# Reading a nanobody interface, substitution by substitution

The surface this nanobody covers lies mostly near the N-terminus of its target, the activator of middle period transcription. It runs from a short strand, through a loop bearing acidic side chains, to a helix with exposed hydrophobic residues and a lysine near its end.

Target sequence: MSKITYIIKASEDALNEKTASILVHIIKHNFITSGEVREALSEQFSAAVVNSNIGVLIKKGFIENLVTD

Starting nanobody: QVQLQESGGGLVQPGGSLRLSCAASGRISRNAVLSWFRQAPGKEREFVAVAYWGSGSTFYADSVQGRFTVSRDDAKNTVYLQMNSLKPEDTAVYYCAILNSIGSGLARLYWGQGTQVTVSS

Predicted starting complex, target first:
Amino acid sequence: MSKITYIIKASEDALNEKTASILVHIIKHNFITSGEVREALSEQFSAAVVNSNIGVLIKKGFIENLVTD
Amino acid sequence: QVQLQESGGGLVQPGGSLRLSCAASGRISRNAVLSWFRQAPGKEREFVAVAYWGSGSTFYADSVQGRFTVSRDDAKNTVYLQMNSLKPEDTAVYYCAILNSIGSGLARLYWGQGTQVTVSS
């Protein structure tokens, strides 16, 4: 089964601090899936919040999907 | 408003050591997150290490754990990457990046220009 992960990209946009904390988690864990982010942050953020902020990170160009198999 | 300048790269033999510096100009927030990444030719940029400016907590990629150490000098606004037991696989351009608060509940990710590390006999 292929694993979808995120590649960190350069971006000039600003992030609110909630979105930035989600980016930090992705930076720290490298090759993490959205499901793994939701699980890891489930005590701080709902799944809906995590999903929305991953979308913001993609839209603003901070991360993009990578298929690793 | 933050500018980063890496230095300390170079050519080194396998088993050797280098210390990279990342000097920041401008205001660095107490909750800033500093990271090291690297990019080998033809590959995507990959995570190396992260350090939390305030707490001093660190985390490393598995491939460098035990060989690389992040440290900082708050008086100089500088973060270091000590790289020991270098291998040819460590050859890459190394980048520092800082995720810094810019006020009004916002943060921005700033990148350095990179410094070349070449590990070759």

All structures and binding outcomes here are computed, and none has been measured. Numbering runs sequentially along each chain and follows no antibody scheme.

At the start, the binder's CDR3 lies along the target's loop and the beginning of its helix, from E12 to A20. CDR1 and CDR2 meet the target's V24 and K28, while the binder's framework residues F37, F47 and W111 cover the target's I8, A10 and I27. Every substitution is in the binder. Each mutant is made from, and compared with, the working design, meaning the best one up to that point.

## 1. R108L

Q: What happens when R108L puts a leucine in place of an arginine in CDR3?

A: The mutant is predicted to bind worse and is set aside. R108 donates a hydrogen bond to the backbone of the target's E12, whereas the leucine mutant cannot be placed reliably on the target. With the target's E12 and D13 both acidic, a plausible inference is that this loop suits a positive side chain more than a hydrocarbon.

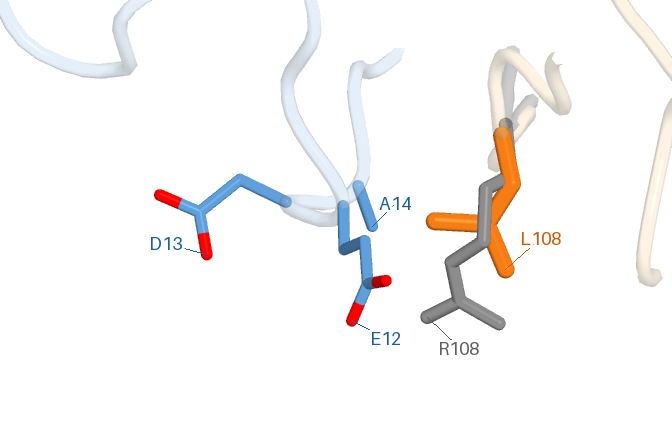
R108L beside the target's E12, D13 and A14, with the old side chain in gray, the new one in orange and target residues in blue. Throughout, dashed lines are the polar contacts of just the one model drawn; a bond that most other predictions lack is treated as absent in the text.

## 2. L34M + T58P + G105S

Q: How does L34M + T58P + G105S fare, with a substitution in each CDR?

A: Predicted binding is worse, so the starting design stays. Positions 34 and 58 make no lasting contact with the target before or after, and S105 keeps the glycine's main-chain hydrogen bond to the target's E17. Elsewhere, the binder's Y52 loses touch with the target's V24. The effect may be indirect, through loop shape, and cannot be assigned to any one substitution.

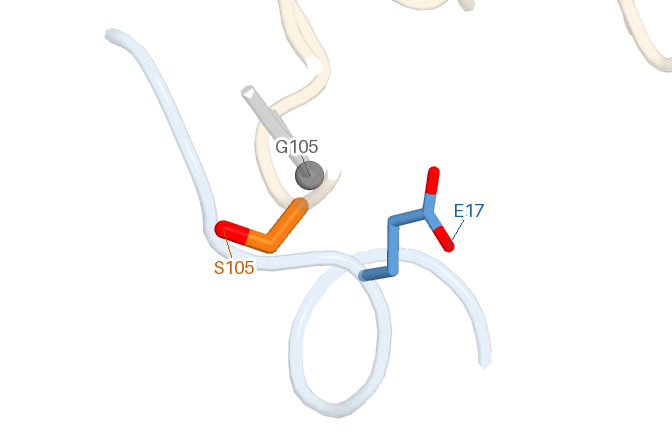
G105S with the target's E17.

## 3. F59I + G105R + R108G

Q: What comes of F59I + G105R + R108G, which alters CDR2 and CDR3?

A: This mutant is predicted to bind far worse and is dropped. Previously F59 rested against the target's K28, G105 bonded to the backbone of E17, and R108 to that of E12. With all three changed, no dependable binding geometry emerges. The lost aromatic ring, the bulk at 105 and the lost charge at 108 could each contribute.

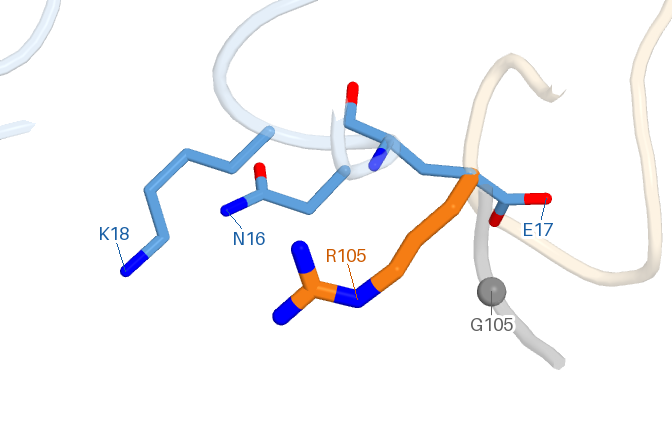
G105R, with the mutant overlaid on the earlier design's pose, near the target's N16, E17 and K18.

## 4. A107F

Q: What does A107F do by turning a CDR3 methyl group into a benzyl group?

A: It is predicted to bind better, and becomes the working design. A107 holds the target's L15 through a backbone-to-backbone hydrogen bond. F107 preserves that bond and also lays its ring against the target's E17 and A20. The ring probably covers surface at the start of the helix that alanine is too short to reach.

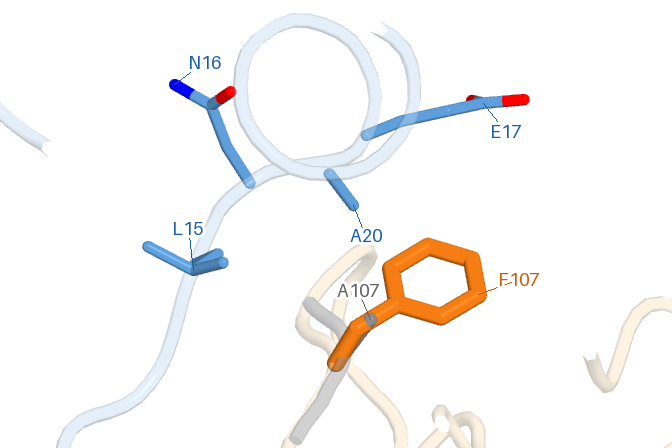
A107F among the target's L15, N16, E17 and A20.

## 5. Y52F + I102V + R108S

Q: Where does Y52F + I102V + R108S lead, with three side chains made smaller?

A: It leads to far worse predicted binding and is not kept. In the working design, Y52 touches the target's V24, I102 grazes A14, and R108 bonds to the backbone of E12. The mutant's position on the target is too uncertain to read contacts from. Losing the charge at 108 echoes R108L, although the other substitutions may share the cost.

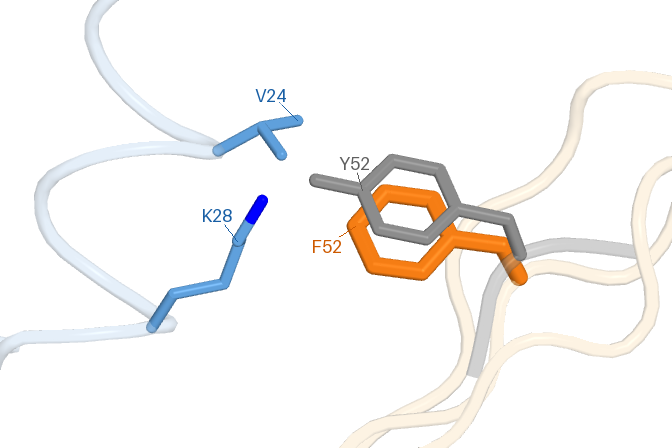
Y52F near the target's V24 and K28.

## 6. L99N

Q: How does the design respond to L99N, a polar side chain of similar size early in CDR3?

A: The prediction is for far worse binding, so leucine stays. L99 sits against the target's A20, on the hydrophobic face of the helix, and with asparagine the complex has no trustworthy arrangement. An amide here would probably give up water without finding hydrogen-bond partners in return.

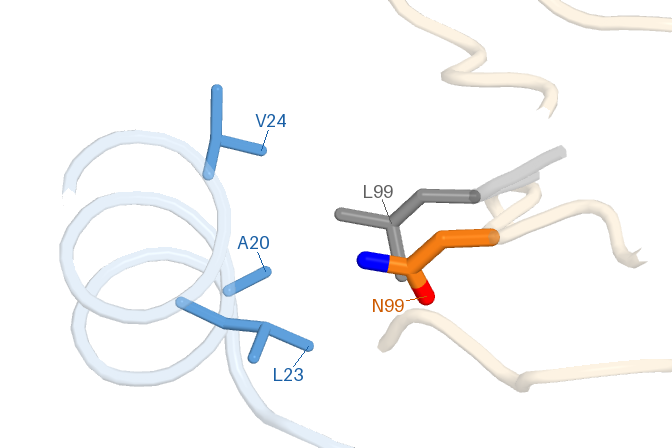
L99N facing the target's A20, L23 and V24.

## 7. L99Y

Q: And what of L99Y, an aromatic ring at the same position?

A: It too is predicted to bind far worse and is discarded. Again a well-defined contact with the target's A20 gives way to an uncertain complex. Tyrosine offers ample nonpolar surface, but it is longer, more rigid and tipped with a hydroxyl. Together, the two mutants suggest a snug site that selects for both size and hydrophobicity.

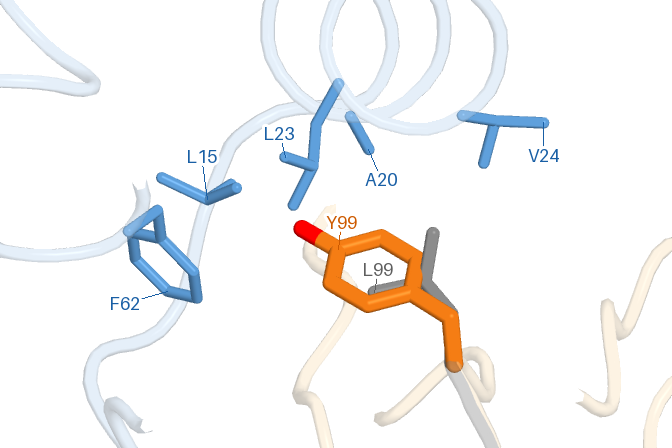
L99Y among the target's L15, A20, L23, V24 and F62.

## 8. S101T + G103S + F107A

Q: What follows from S101T + G103S + F107A, all within CDR3?

A: Far worse binding is predicted, and the working design stands. Neither S101 nor G103 touches the target consistently at this stage, while F107 engages the target's L15, E17 and A20. The mutant cannot be positioned with any certainty. Removing the ring undoes an earlier gain, but the starting design had a defined interface with alanine there, so the other substitutions may also disturb the loop.

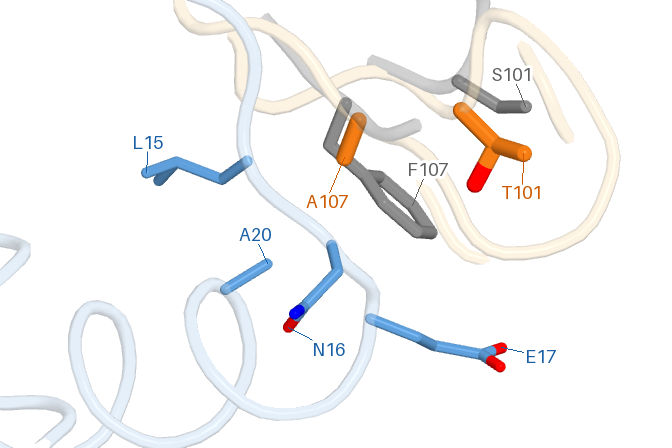
F107A and S101T with the target's L15, N16, E17 and A20.

## 9. L109P

Q: What is the effect of L109P, a proline late in CDR3?

A: The mutant is expected to bind worse and goes no further. L109 touches the target's F62, and proline keeps that contact while adding E12. However, the binder's L99 comes away from the target's A20, and its W111 from I8. Proline restricts the backbone and may shift the neighbouring residues, so a local gain can cost contacts elsewhere.

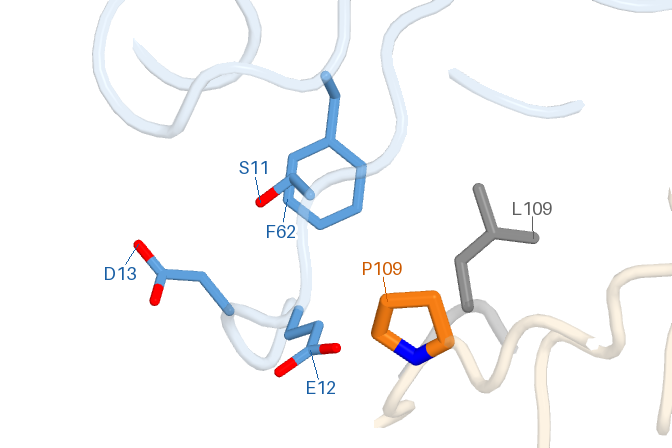
L109P near the target's S11, E12, D13 and F62.

## 10. R108K

Q: What happens when R108K exchanges one basic side chain for another?

A: Better binding is predicted, and K108 joins F107 in the working design. The arginine's hydrogen bond to the backbone of the target's E12 disappears, and lysine lies along the target's D13 and A14 instead. That bond is evidently dispensable. Set beside R108L, this suggests that a long, positive side chain suits the acidic loop, with the slimmer lysine perhaps fitting more easily.

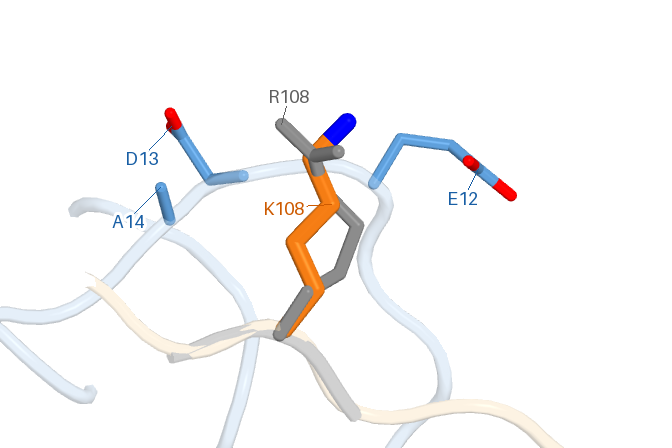
R108K beside the target's E12, D13 and A14.

## 11. V33F

Q: How does V33F fare, enlarging a hydrophobic residue in CDR1?

A: It is predicted to bind far worse, so valine remains. V33 meets the target's V24, and F33 touches both V24 and K28. The contacts alone do not explain the decline. The ring may crowd a region already occupied by the binder's V50, Y52 and F59.

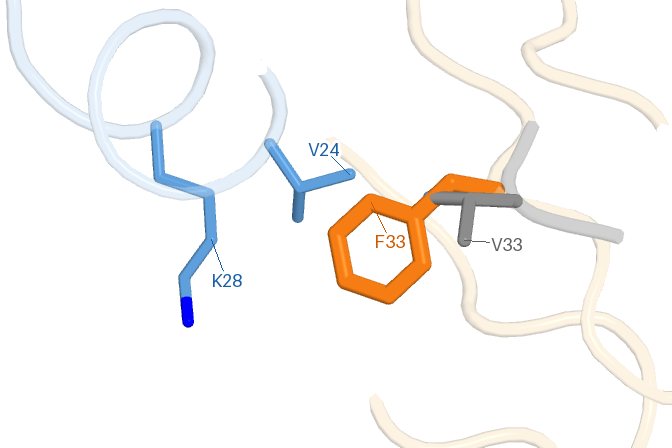
V33F against the target's V24 and K28.

## 12. I102L + G105A + L106G

Q: What does I102L + G105A + L106G do in the middle of CDR3?

A: Predicted binding becomes far worse, and none of the three is kept. Position 102 loses its light touch on the target's A14. A105 only brushes A14 and lacks the glycine's backbone bond to E17, while G106 trades the leucine's contact with N16 for a faint one with L15. The segment appears to loosen its hold, though the substitutions cannot be judged separately.

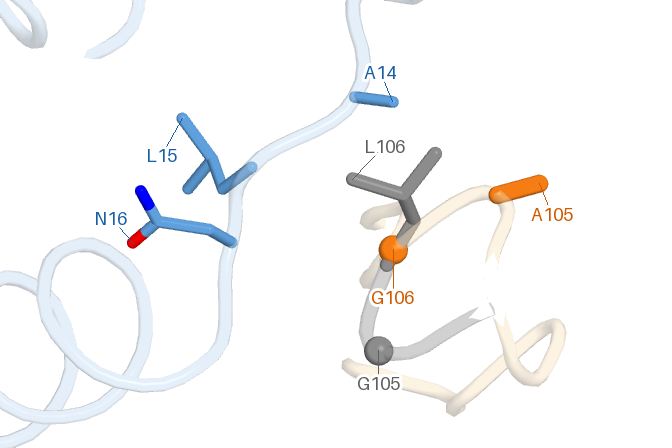
L106G and G105A along the target's A14, L15 and N16.

## 13. S35P + F59W + L109M

Q: What results from S35P + F59W + L109M, spread across the three CDRs?

A: The combination is predicted to bind better, and all three are carried forward. P35, like the serine before it, just reaches the target's I27. W59 retains the contact with the target's K28, extends to H29 and forms a hydrogen bond to the K28 backbone, which phenylalanine's ring cannot donate. Position 109 switches from the target's F62 to I27, perhaps helped by methionine's flexible, unbranched chain. The gain belongs to the set as a whole.

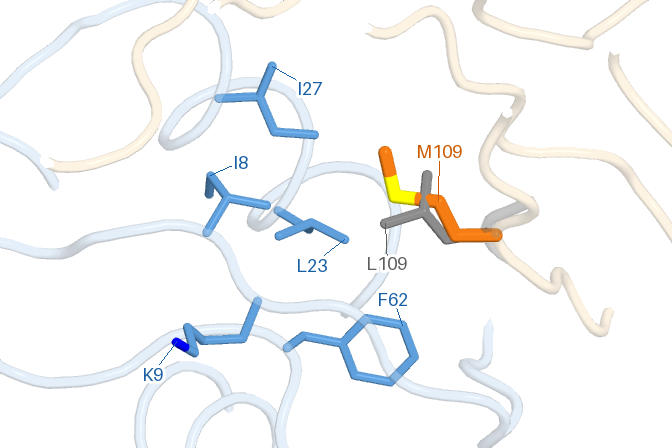
L109M among the target's I8, K9, L23, I27 and F62.

## 14. Y52R

Q: How does Y52R play out, bringing a positive charge into CDR2?

A: Worse binding is expected, and tyrosine is retained. By now Y52 both leans on the target's V24 and forms a hydrogen bond with K28, whereas R52 makes no persistent contact. Arginine is probably a poor match for a hydrophobic patch next to another positive charge.

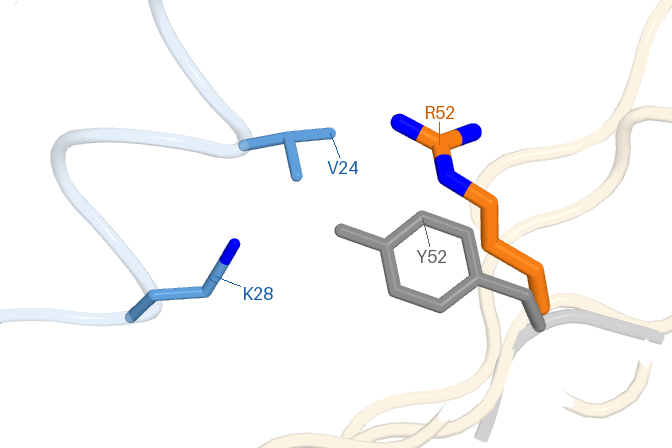
Y52R near the target's V24 and K28.

## 15. I102R

Q: What about I102R, which adds a positive charge to CDR3?

A: This is predicted to bind worse and is left behind. I102 grazes the target's A14, but arginine finds no stable partner. The binder's W111 gains a hydrogen bond to the backbone of the target's S11, while its K108 loses contact with D13. The extra charge may unsettle K108, so the acidic loop does not seem to reward positive charge at just any position.

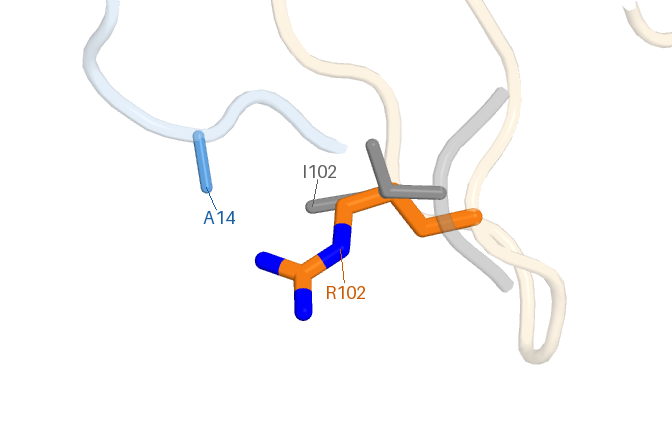
I102R with the target's A14.

## 16. W59Q

Q: What changes when W59Q replaces an indole with an amide in CDR2?

A: The mutant binds worse in the prediction, so tryptophan stays. Q59 still touches the target's K28 and forms a hydrogen bond with it, but the bond to its backbone and the contact with H29 are gone. The broad ring and the placement of its NH probably both matter. This supports tryptophan over glutamine without isolating its earlier advantage, if any, over phenylalanine.

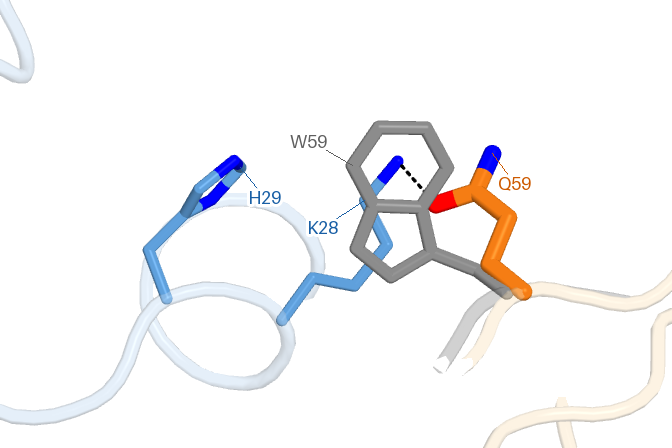
W59Q beside the target's K28 and H29.

## 17. P35L + I102Y + M109I

Q: How does P35L + I102Y + M109I compare, with substitutions in CDR1 and CDR3?

A: It is predicted to bind far worse and is not adopted. L35 presses more fully against the target's I27 than proline does, I109 leaves I27 for F62, and Y102 loses the slight contact with A14. The binder's W59 and G105 also lose their hydrogen bonds to the backbone of the target's K28 and E17. Losses so far apart suggest that the whole binder has shifted, for reasons no single substitution reveals.

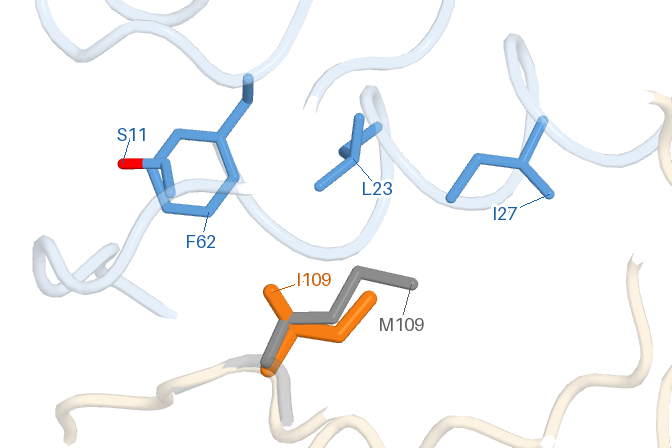
M109I among the target's S11, L23, I27 and F62.

## 18. P35K

Q: What does P35K do, placing a long, charged side chain in CDR1?

A: Far worse binding is predicted, and proline stays. K35 makes fuller contact with the target's I27, but the binder's M109 no longer reaches that residue. Lysine may displace the methionine while bringing a charge into nonpolar surroundings. As with the mutant containing P35L, more bulk at 35 accompanies a loss at 109.

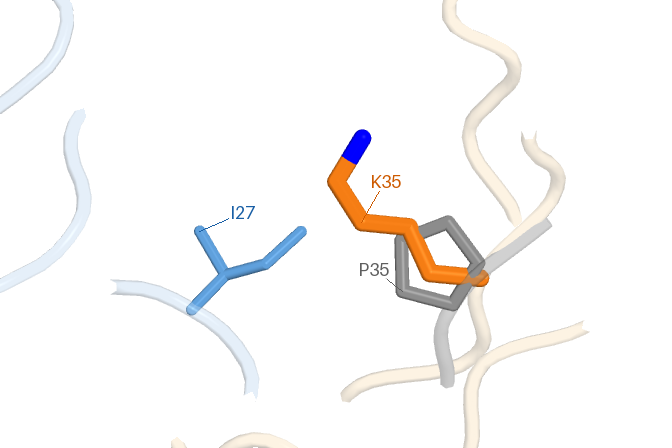
P35K against the target's I27.

## The resulting design

The best design overall is mutant 13, which carries S35P + F59W + A107F + R108K + L109M. It is predicted to bind far better than the starting nanobody, and its interface is modelled with confidence.

Final sequence: QVQLQESGGGLVQPGGSLRLSCAASGRISRNAVLPWFRQAPGKEREFVAVAYWGSGSTWYADSVQGRFTVSRDDAKNTVYLQMNSLKPEDTAVYYCAILNSIGSGLFKMYWGQGTQVTVSS

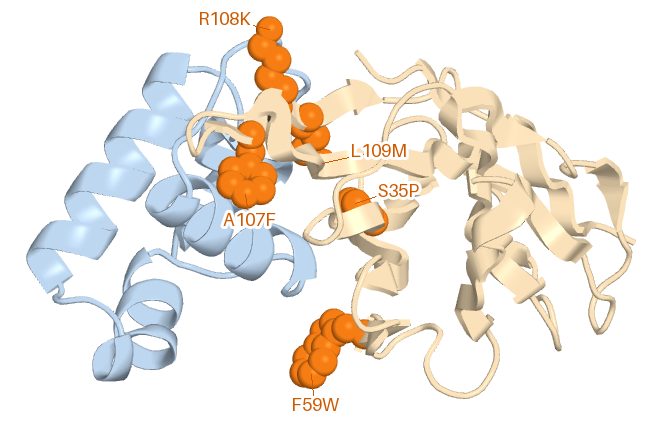
The whole final complex, with the target in pale blue, the binder in pale orange and the side chains that differ from the start as orange spheres.

## What this target wants from a binder

Along the target's loop and the start of its helix, the predictions favor a CDR3 that pairs backbone to backbone, with the binder's G105 bonded to E17 and its F107 to L15. They favor phenylalanine at 107 to cover E17 and A20, and lysine at 108 beside D13 and A14.

On the hydrophobic face of the helix, they favor closely fitted nonpolar side chains: the binder's L99 against A20 and its V33 against V24. The target's I27 is met by M109 and a compact P35, a pair that arrived together with W59. Around the target's K28, aromatic residues able to form hydrogen bonds are preferred, namely Y52 and W59. The binder's F37, E44, F47, V50 and W111 complete the interface but were never varied.

The predictions argue against a polar or larger residue at 99, extra bulk at 33 or 35, arginine at 52 or 102, glutamine at 59, proline at 109 and loss of the positive charge at 108. They favor added contact only where it leaves the neighbouring side chains and backbone bonds room to stay in place.